# A nanobody against an HTH lysR-type domain-containing protein

Target, an HTH lysR-type domain-containing protein: MDMKWIETFLVAAKYENFRKTSELLFLSQPTVTAHIKHLEQELGASFFKRSGRHVYLTEAGRRFVPHAEKLAESYYDGVQTLESFKQGFQRKITVAVAPYILLQLFCQDFLALFYIDILKSKL

Starting nanobody, numbered sequentially along the chain: EVQLVESGGGLVEAGGSLRLSCVASGLISSLNILAWFRQVPGQEREFVSHIVIIINKAYYADSVKGRFTISRDNAKNAMYLQMNELKPDDTAVYYCAAEAKSRGPGISPEDYDFWGQGTQVTVSS

The predicted pose of the binder on its target:
Amino acid sequence: MDMKWIETFLVAAKYENFRKTSELLFLSQPTVTAHIKHLEQELGASFFKRSGRHVYLTEAGRRFVPHAEKLAESYYDGVQTLESFKQGFQRKITVAVAPYILLQLFCQDFLALFYIDILKSKL
Amino acid sequence: EVQLVESGGGLVEAGGSLRLSCVASGLISSLNILAWFRQVPGQEREFVSHIVIIINKAYYADSVKGRFTISRDNAKNAMYLQMNELKPDDTAVYYCAAEAKSRGPGISPEDYDFWGQGTQVTVSS
């Protein structure tokens, strides 16, 4: 099971148009067709049928949509959790270093102003 | 019924960065695609990036891939375009756009139902 097949299915189910699906996902039309065929083969159901120039979602496809949505949502929530964990670790390091860098810049300006004041006071 | 408001444009030197914001209000639950377009005077609006909402996945025009990042903040109903390594060729009016009806492939301006008023980005050499 490849999440790219689920993504392709959800977009194709929404628009009922493999050409639009390929353009939205920046895939070739043969790739879209292959993703759908792989998914249908693995799950043992036909999700789309052709009638003339049009592609239509089957009853099986319609019933699978809410389950595919849950799969996609759970997958992306999991990816976001890992990205937030990585960014939280990186932000924790950056925050620890950033105050030191800002304090160093402030101390340079403060020392420059303080030194100028000492020189003026001797005059 | 959907209102889009861009902000964050301005003047920046080549190689610099800007972050554009687009805040959506109204019947935003009906939206399928959120996008950024740009337009140079005398030219057609050019696709920059979009997010396909149902799969929460971003796609980019080749000219900006690797330099620009689109993101969303669902709590604020906002979309952002982080623009890094800006070039003079990126100078344009940037538009936020949204698609609620299944019109077309989402890479042409005609595919979008709602538009912001635009924000100017100017990249000096």

Every structure and outcome here is a computed prediction, and none has been confirmed by experiment.

## Isoleucine 55 to phenylalanine, tyrosine 59 to methionine

Would these CDR2 mutations tighten or loosen the grip on the target?

Loosen it greatly, the prediction says. In the starting design, which remains the incumbent, Ile55 rests against target Glu7, Leu10 and Val11, and Tyr59 against target Leu25 and Phe26. The mutant has no reliable pose, perhaps because nonpolar replacements also need the right shape.

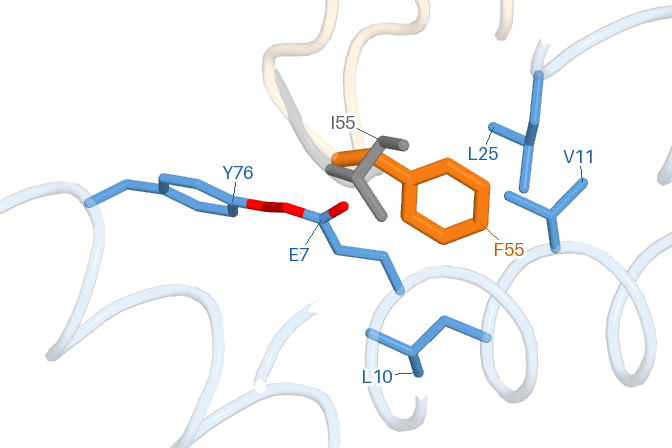
Isoleucine 55 to phenylalanine, overlaid on the incumbent's pose, with the old side chain gray, the new orange, and target residues including Glu7, Leu10 and Val11 blue. In every panel, a dashed line is a polar contact in that particular model; the text counts only contacts that most of the models share.

## Isoleucine 54 to arginine, isoleucine 107 to valine

How does this pair alter recognition of the target?

Predicted recognition worsens sharply. Binder Ile54 touches target Leu10, and Ile107, in CDR3, meets target Phe26. The mutant cannot be placed confidently; adding charge at one hydrophobic contact and trimming another could both be costly.

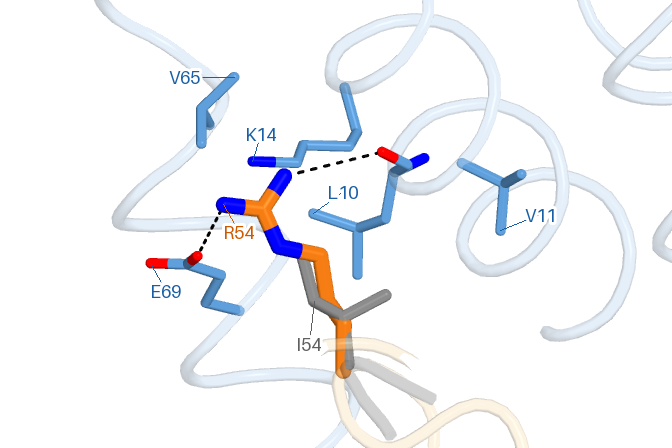
Isoleucine 54 to arginine, near target Leu10, Val11 and Lys14.

## Isoleucine 55 to glutamine, proline 105 to phenylalanine

Do these mutations strengthen or weaken the complex?

They weaken the modelled complex severely, leaving its arrangement uncertain. Glutamine may be too polar for target Leu10 and Val11, although replacing CDR3's Pro105, which lies against target Glu23, could also matter.

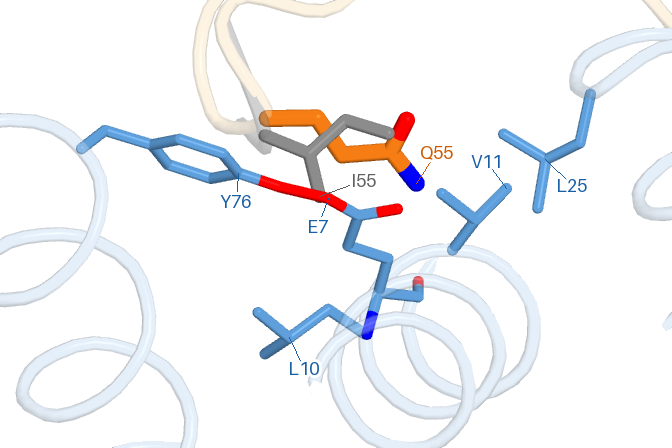
Isoleucine 55 to glutamine, overlaid on the incumbent's pose beside target Glu7, Leu10 and Val11.

## Isoleucine 55 to leucine, glutamate 99 to glutamine

Which binds more strongly, this mutant or the incumbent?

The incumbent, by a wide predicted margin. Its CDR3 Glu99 forms a hydrogen bond with target Tyr15 and a salt bridge with target Lys20. Glutamine removes that charge, while leucine shifts the branching at 55. Either might explain why no dependable pose emerges.

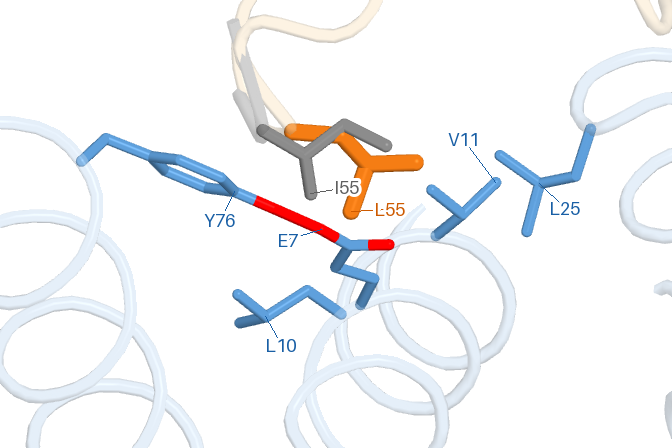
Isoleucine 55 to leucine, overlaid on the incumbent's pose beside target Glu7, Leu10 and Val11.

## Isoleucine 54 to tyrosine, proline 105 to glutamate

Suppose someone swapped these in. Would that be an upgrade for binding?

No, a large predicted downgrade, with no trustworthy pose. Tyrosine may be too bulky beside target Leu10, and glutamate could repel target Glu23, the proline's former neighbour.

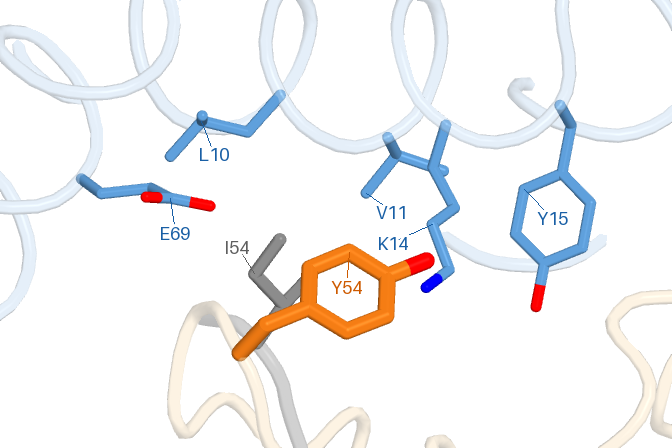
Isoleucine 54 to tyrosine, near target Leu10, Lys14 and Tyr15.

## Tyrosine 59 to aspartate, glycine 104 to lysine

Would this pair tighten or loosen the grip?

Loosen it drastically in the prediction, leaving the new contacts unknown. Aspartate is a poor substitute for a ring against target Leu25 and Phe26. Binder Gly104 hydrogen bonds through its backbone to target Lys20, which an incoming lysine might repel.

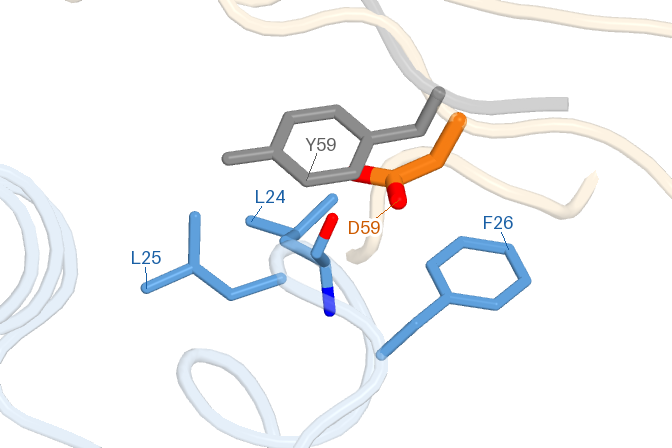
Tyrosine 59 to aspartate, near target Leu24, Leu25 and Phe26.

## Arginine 103 to lysine, proline 105 to phenylalanine

How do these CDR3 mutations alter recognition?

Predicted recognition is about unchanged, so the incumbent stays. Binder Arg103 only grazes target Lys20, and Lys103 makes no lasting contact. Phe105 trades the proline's contact with target Glu23 for one with Lys20. This tolerance suggests that glutamine at 55 was the greater problem in the earlier Phe105 mutant.

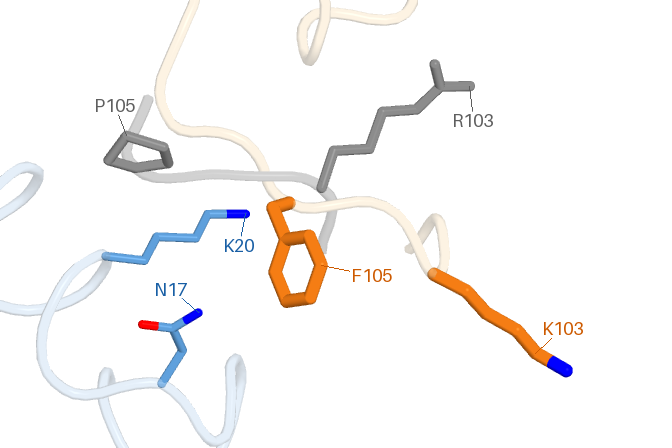
Proline 105 to phenylalanine and arginine 103 to lysine near target Asn17 and Lys20, with the old binder overlaid on the new pose.

## Isoleucine 55 to glycine, proline 105 to glutamine

Does this combination strengthen or weaken the complex?

It is expected to weaken it greatly, and no convincing pose appears. Glycine deletes the side chain covering target Glu7, Leu10 and Val11, a plausible cause, though glutamine's effect cannot be separated out.

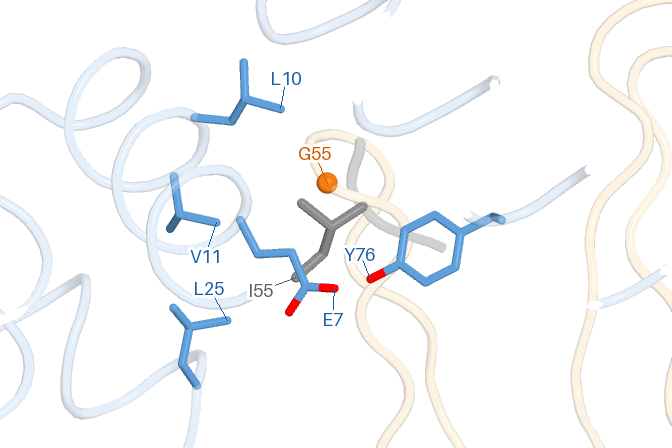
Isoleucine 55 to glycine, near target Glu7, Leu10 and Val11.

## Isoleucine 55 to phenylalanine, proline 105 to aspartate

Rank this mutant against the incumbent: which binds more strongly?

The incumbent is predicted to be far stronger. The mutant's placement is unresolved, but phenylalanine may crowd the target helix carrying Leu10 and Val11, and aspartate may repel target Glu23.

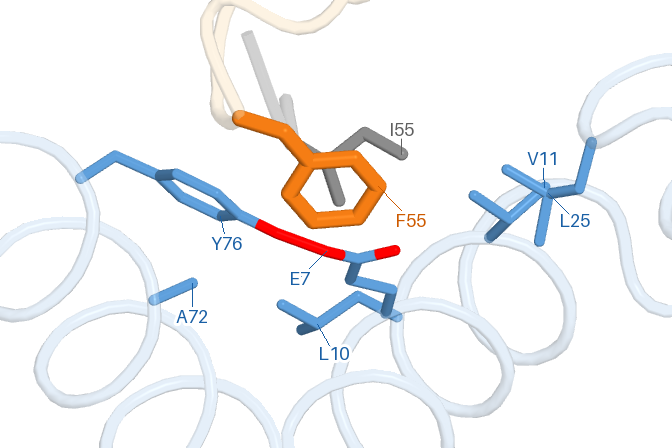
Isoleucine 55 to phenylalanine, near target Leu10, Val11 and Tyr76.

## Proline 105 to aspartate, isoleucine 107 to tyrosine

Would swapping in this pair be an upgrade?

No, a steep computed downgrade, without a credible pose. An acid again replaces the proline beside target Glu23, and tyrosine may not fit where the smaller isoleucine meets target Phe26.

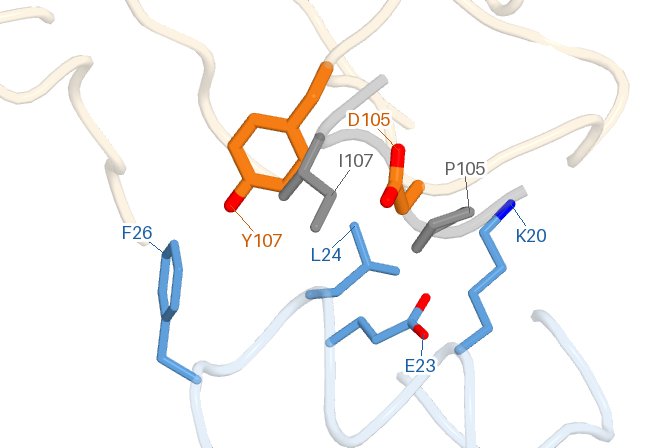
Isoleucine 107 to tyrosine and proline 105 to aspartate, near target Lys20, Glu23 and Phe26.

## Isoleucine 55 to leucine, serine 102 to phenylalanine

Would these mutations tighten or loosen the grip?

Loosen it, as modelled, and the pose becomes uncertain. CDR3's small Ser102 sits against target Tyr15, where a ring may lack room. Leucine may also fit target Leu10 and Val11 less well than isoleucine does.

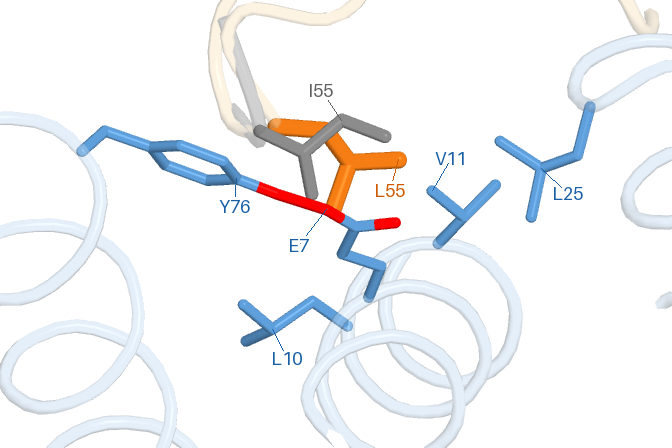
Isoleucine 55 to leucine, overlaid on the incumbent's pose near target Glu7, Leu10 and Val11.

## Isoleucine 54 to tyrosine, glutamate 99 to leucine

How does recognition change with this pair?

It becomes much worse in the prediction, with no reliable pose. Leucine cannot reproduce the glutamate's polar bonds to target Tyr15 and Lys20, and tyrosine may disturb the fit at target Leu10.

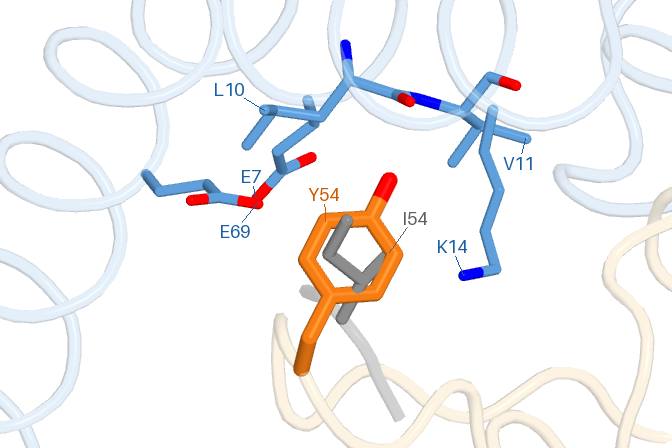
Isoleucine 54 to tyrosine, overlaid on the incumbent's pose near target Leu10, Val11 and Lys14.

## Serine 102 to glycine, arginine 103 to isoleucine

Do these mutations strengthen or weaken the complex?

They strengthen the predicted complex, and this mutant becomes the incumbent. Where Ser102 leaned on target Tyr15, Gly102 makes a backbone hydrogen bond to target Lys20. Ile103, like the arginine, only brushes that lysine. Glycine's flexibility may permit the bond, and removing a nearby positive charge may also help.

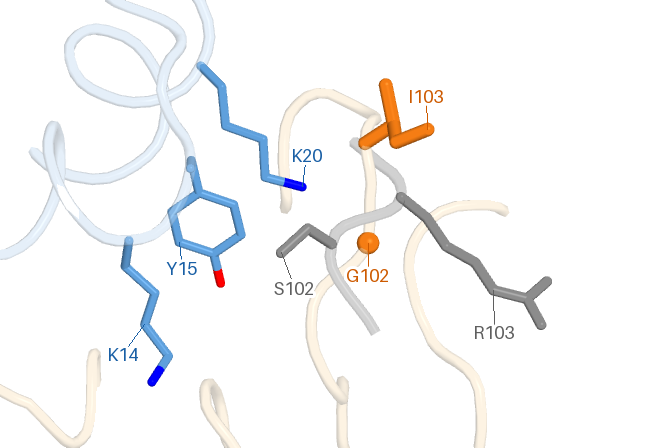
Serine 102 to glycine and arginine 103 to isoleucine, near target Lys14, Tyr15 and Lys20.

## Lysine 57 to serine, serine 108 to lysine

Which binds more strongly, this mutant or the new incumbent?

The incumbent, by a large computed margin. Its CDR2 Lys57 lies along target Glu7 and forms a salt bridge that serine cannot make. Since CDR3's Ser108 has no persistent contact, the lost bridge is the likelier cause, though the mutant's pose is too uncertain to tell.

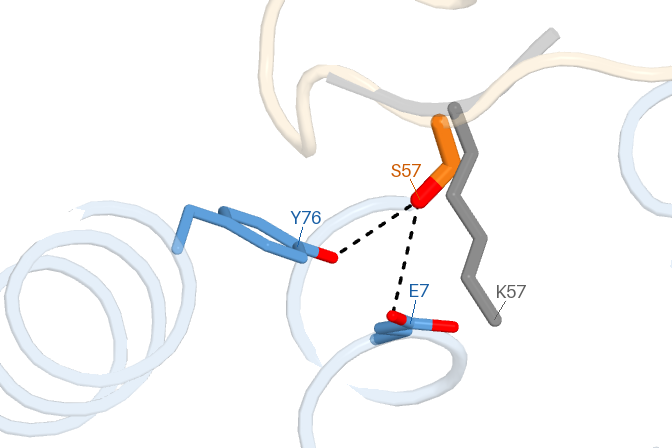
Lysine 57 to serine, near target Glu7 and Tyr76.

## Isoleucine 28 to threonine, proline 105 to glycine

Suppose both were swapped in. Would that be an upgrade?

Yes, a large predicted upgrade, and both join the incumbent. Position 28, in CDR1, makes no stable target contact before or after. Pro105's contact with target Glu23 gives way to a backbone hydrogen bond from Gly105 to target Lys20, which also gains a salt bridge with binder Asp111.

That lysine loses its bonds to binder Glu99 and Gly104, and binder Asn32 loses its hydrogen bond to target Lys14. Glycine plausibly lets CDR3 settle differently, but this exchange of contacts does not fully explain the gain, and threonine may contribute.

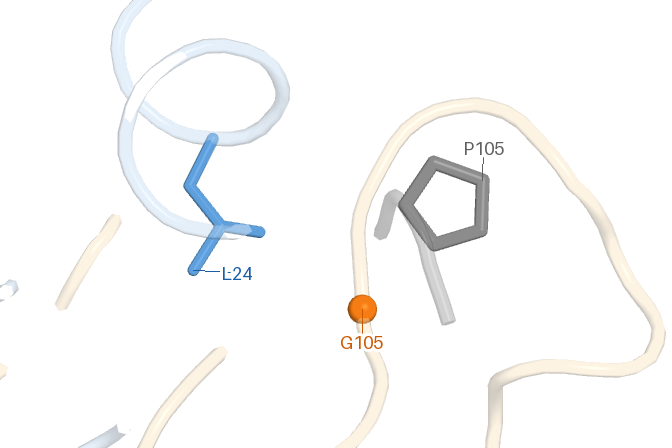
Proline 105 to glycine near target Leu24, with the old binder overlaid on the new pose.

## Glycine 105 to arginine, aspartate 111 to asparagine

Would this pair tighten or loosen the grip?

Loosen it greatly, according to the prediction. Both original residues hold target Lys20. The mutant adopts a different pose, with Arg105 forming a salt bridge to target Glu7 and Asn111 making no consistent contact. The new bridge apparently cannot repay what is lost.

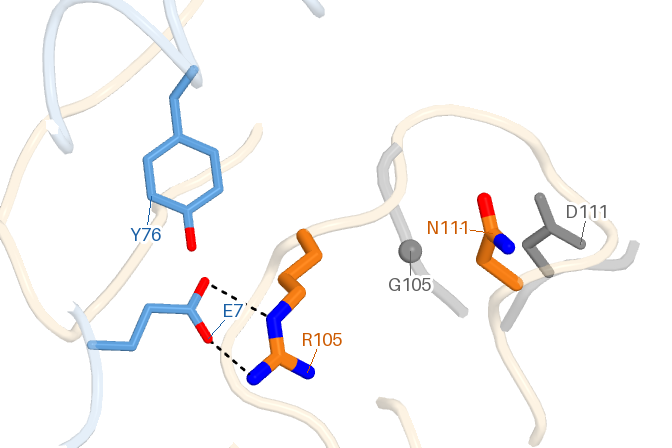
Glycine 105 to arginine and aspartate 111 to asparagine, with target Glu7 and Tyr76 and the old binder overlaid on the new pose.

## What the target wants from a binder

The best design, predicted to bind far better than the start, carries isoleucine 28 to threonine, serine 102 to glycine, arginine 103 to isoleucine and proline 105 to glycine.

Final sequence: EVQLVESGGGLVEAGGSLRLSCVASGLTSSLNILAWFRQVPGQEREFVSHIVIIINKAYYADSVKGRFTISRDNAKNAMYLQMNELKPDDTAVYYCAAEAKGIGGGISPEDYDFWGQGTQVTVSS

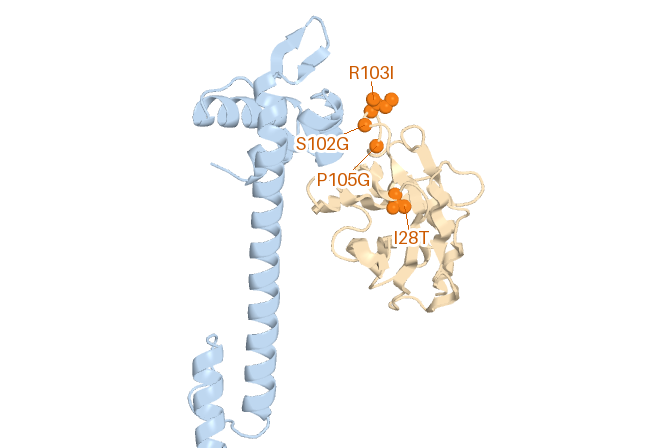
The final complex, with the target pale blue, the binder pale orange and side chains that differ from the start as orange spheres.

The predictions favor keeping the binder's hydrophobic contacts. Ile55 covers target Glu7, Leu10 and Val11, and its backbone hydrogen bonds to target Tyr76, while Ile54 now rests on target Lys14. Aromatic Phe47 and Tyr59 join Ile107 around target Phe26, and Ile33 and His50 meet target Leu24.

They also favor complementary polar groups: positive Lys57 for target Glu7, Glu99 for target Tyr15, and both negative Asp111 and the Gly105 backbone for target Lys20. Glycines at binder positions 102 and 105 appear to suit the loop beside that lysine.

They disfavor replacing binder Ile55, even with leucine, putting bulky residues at 54 or acids at 105, and removing the charges at 57, 99 or 111. Because every mutation comes paired with another, each single-position preference remains an inference.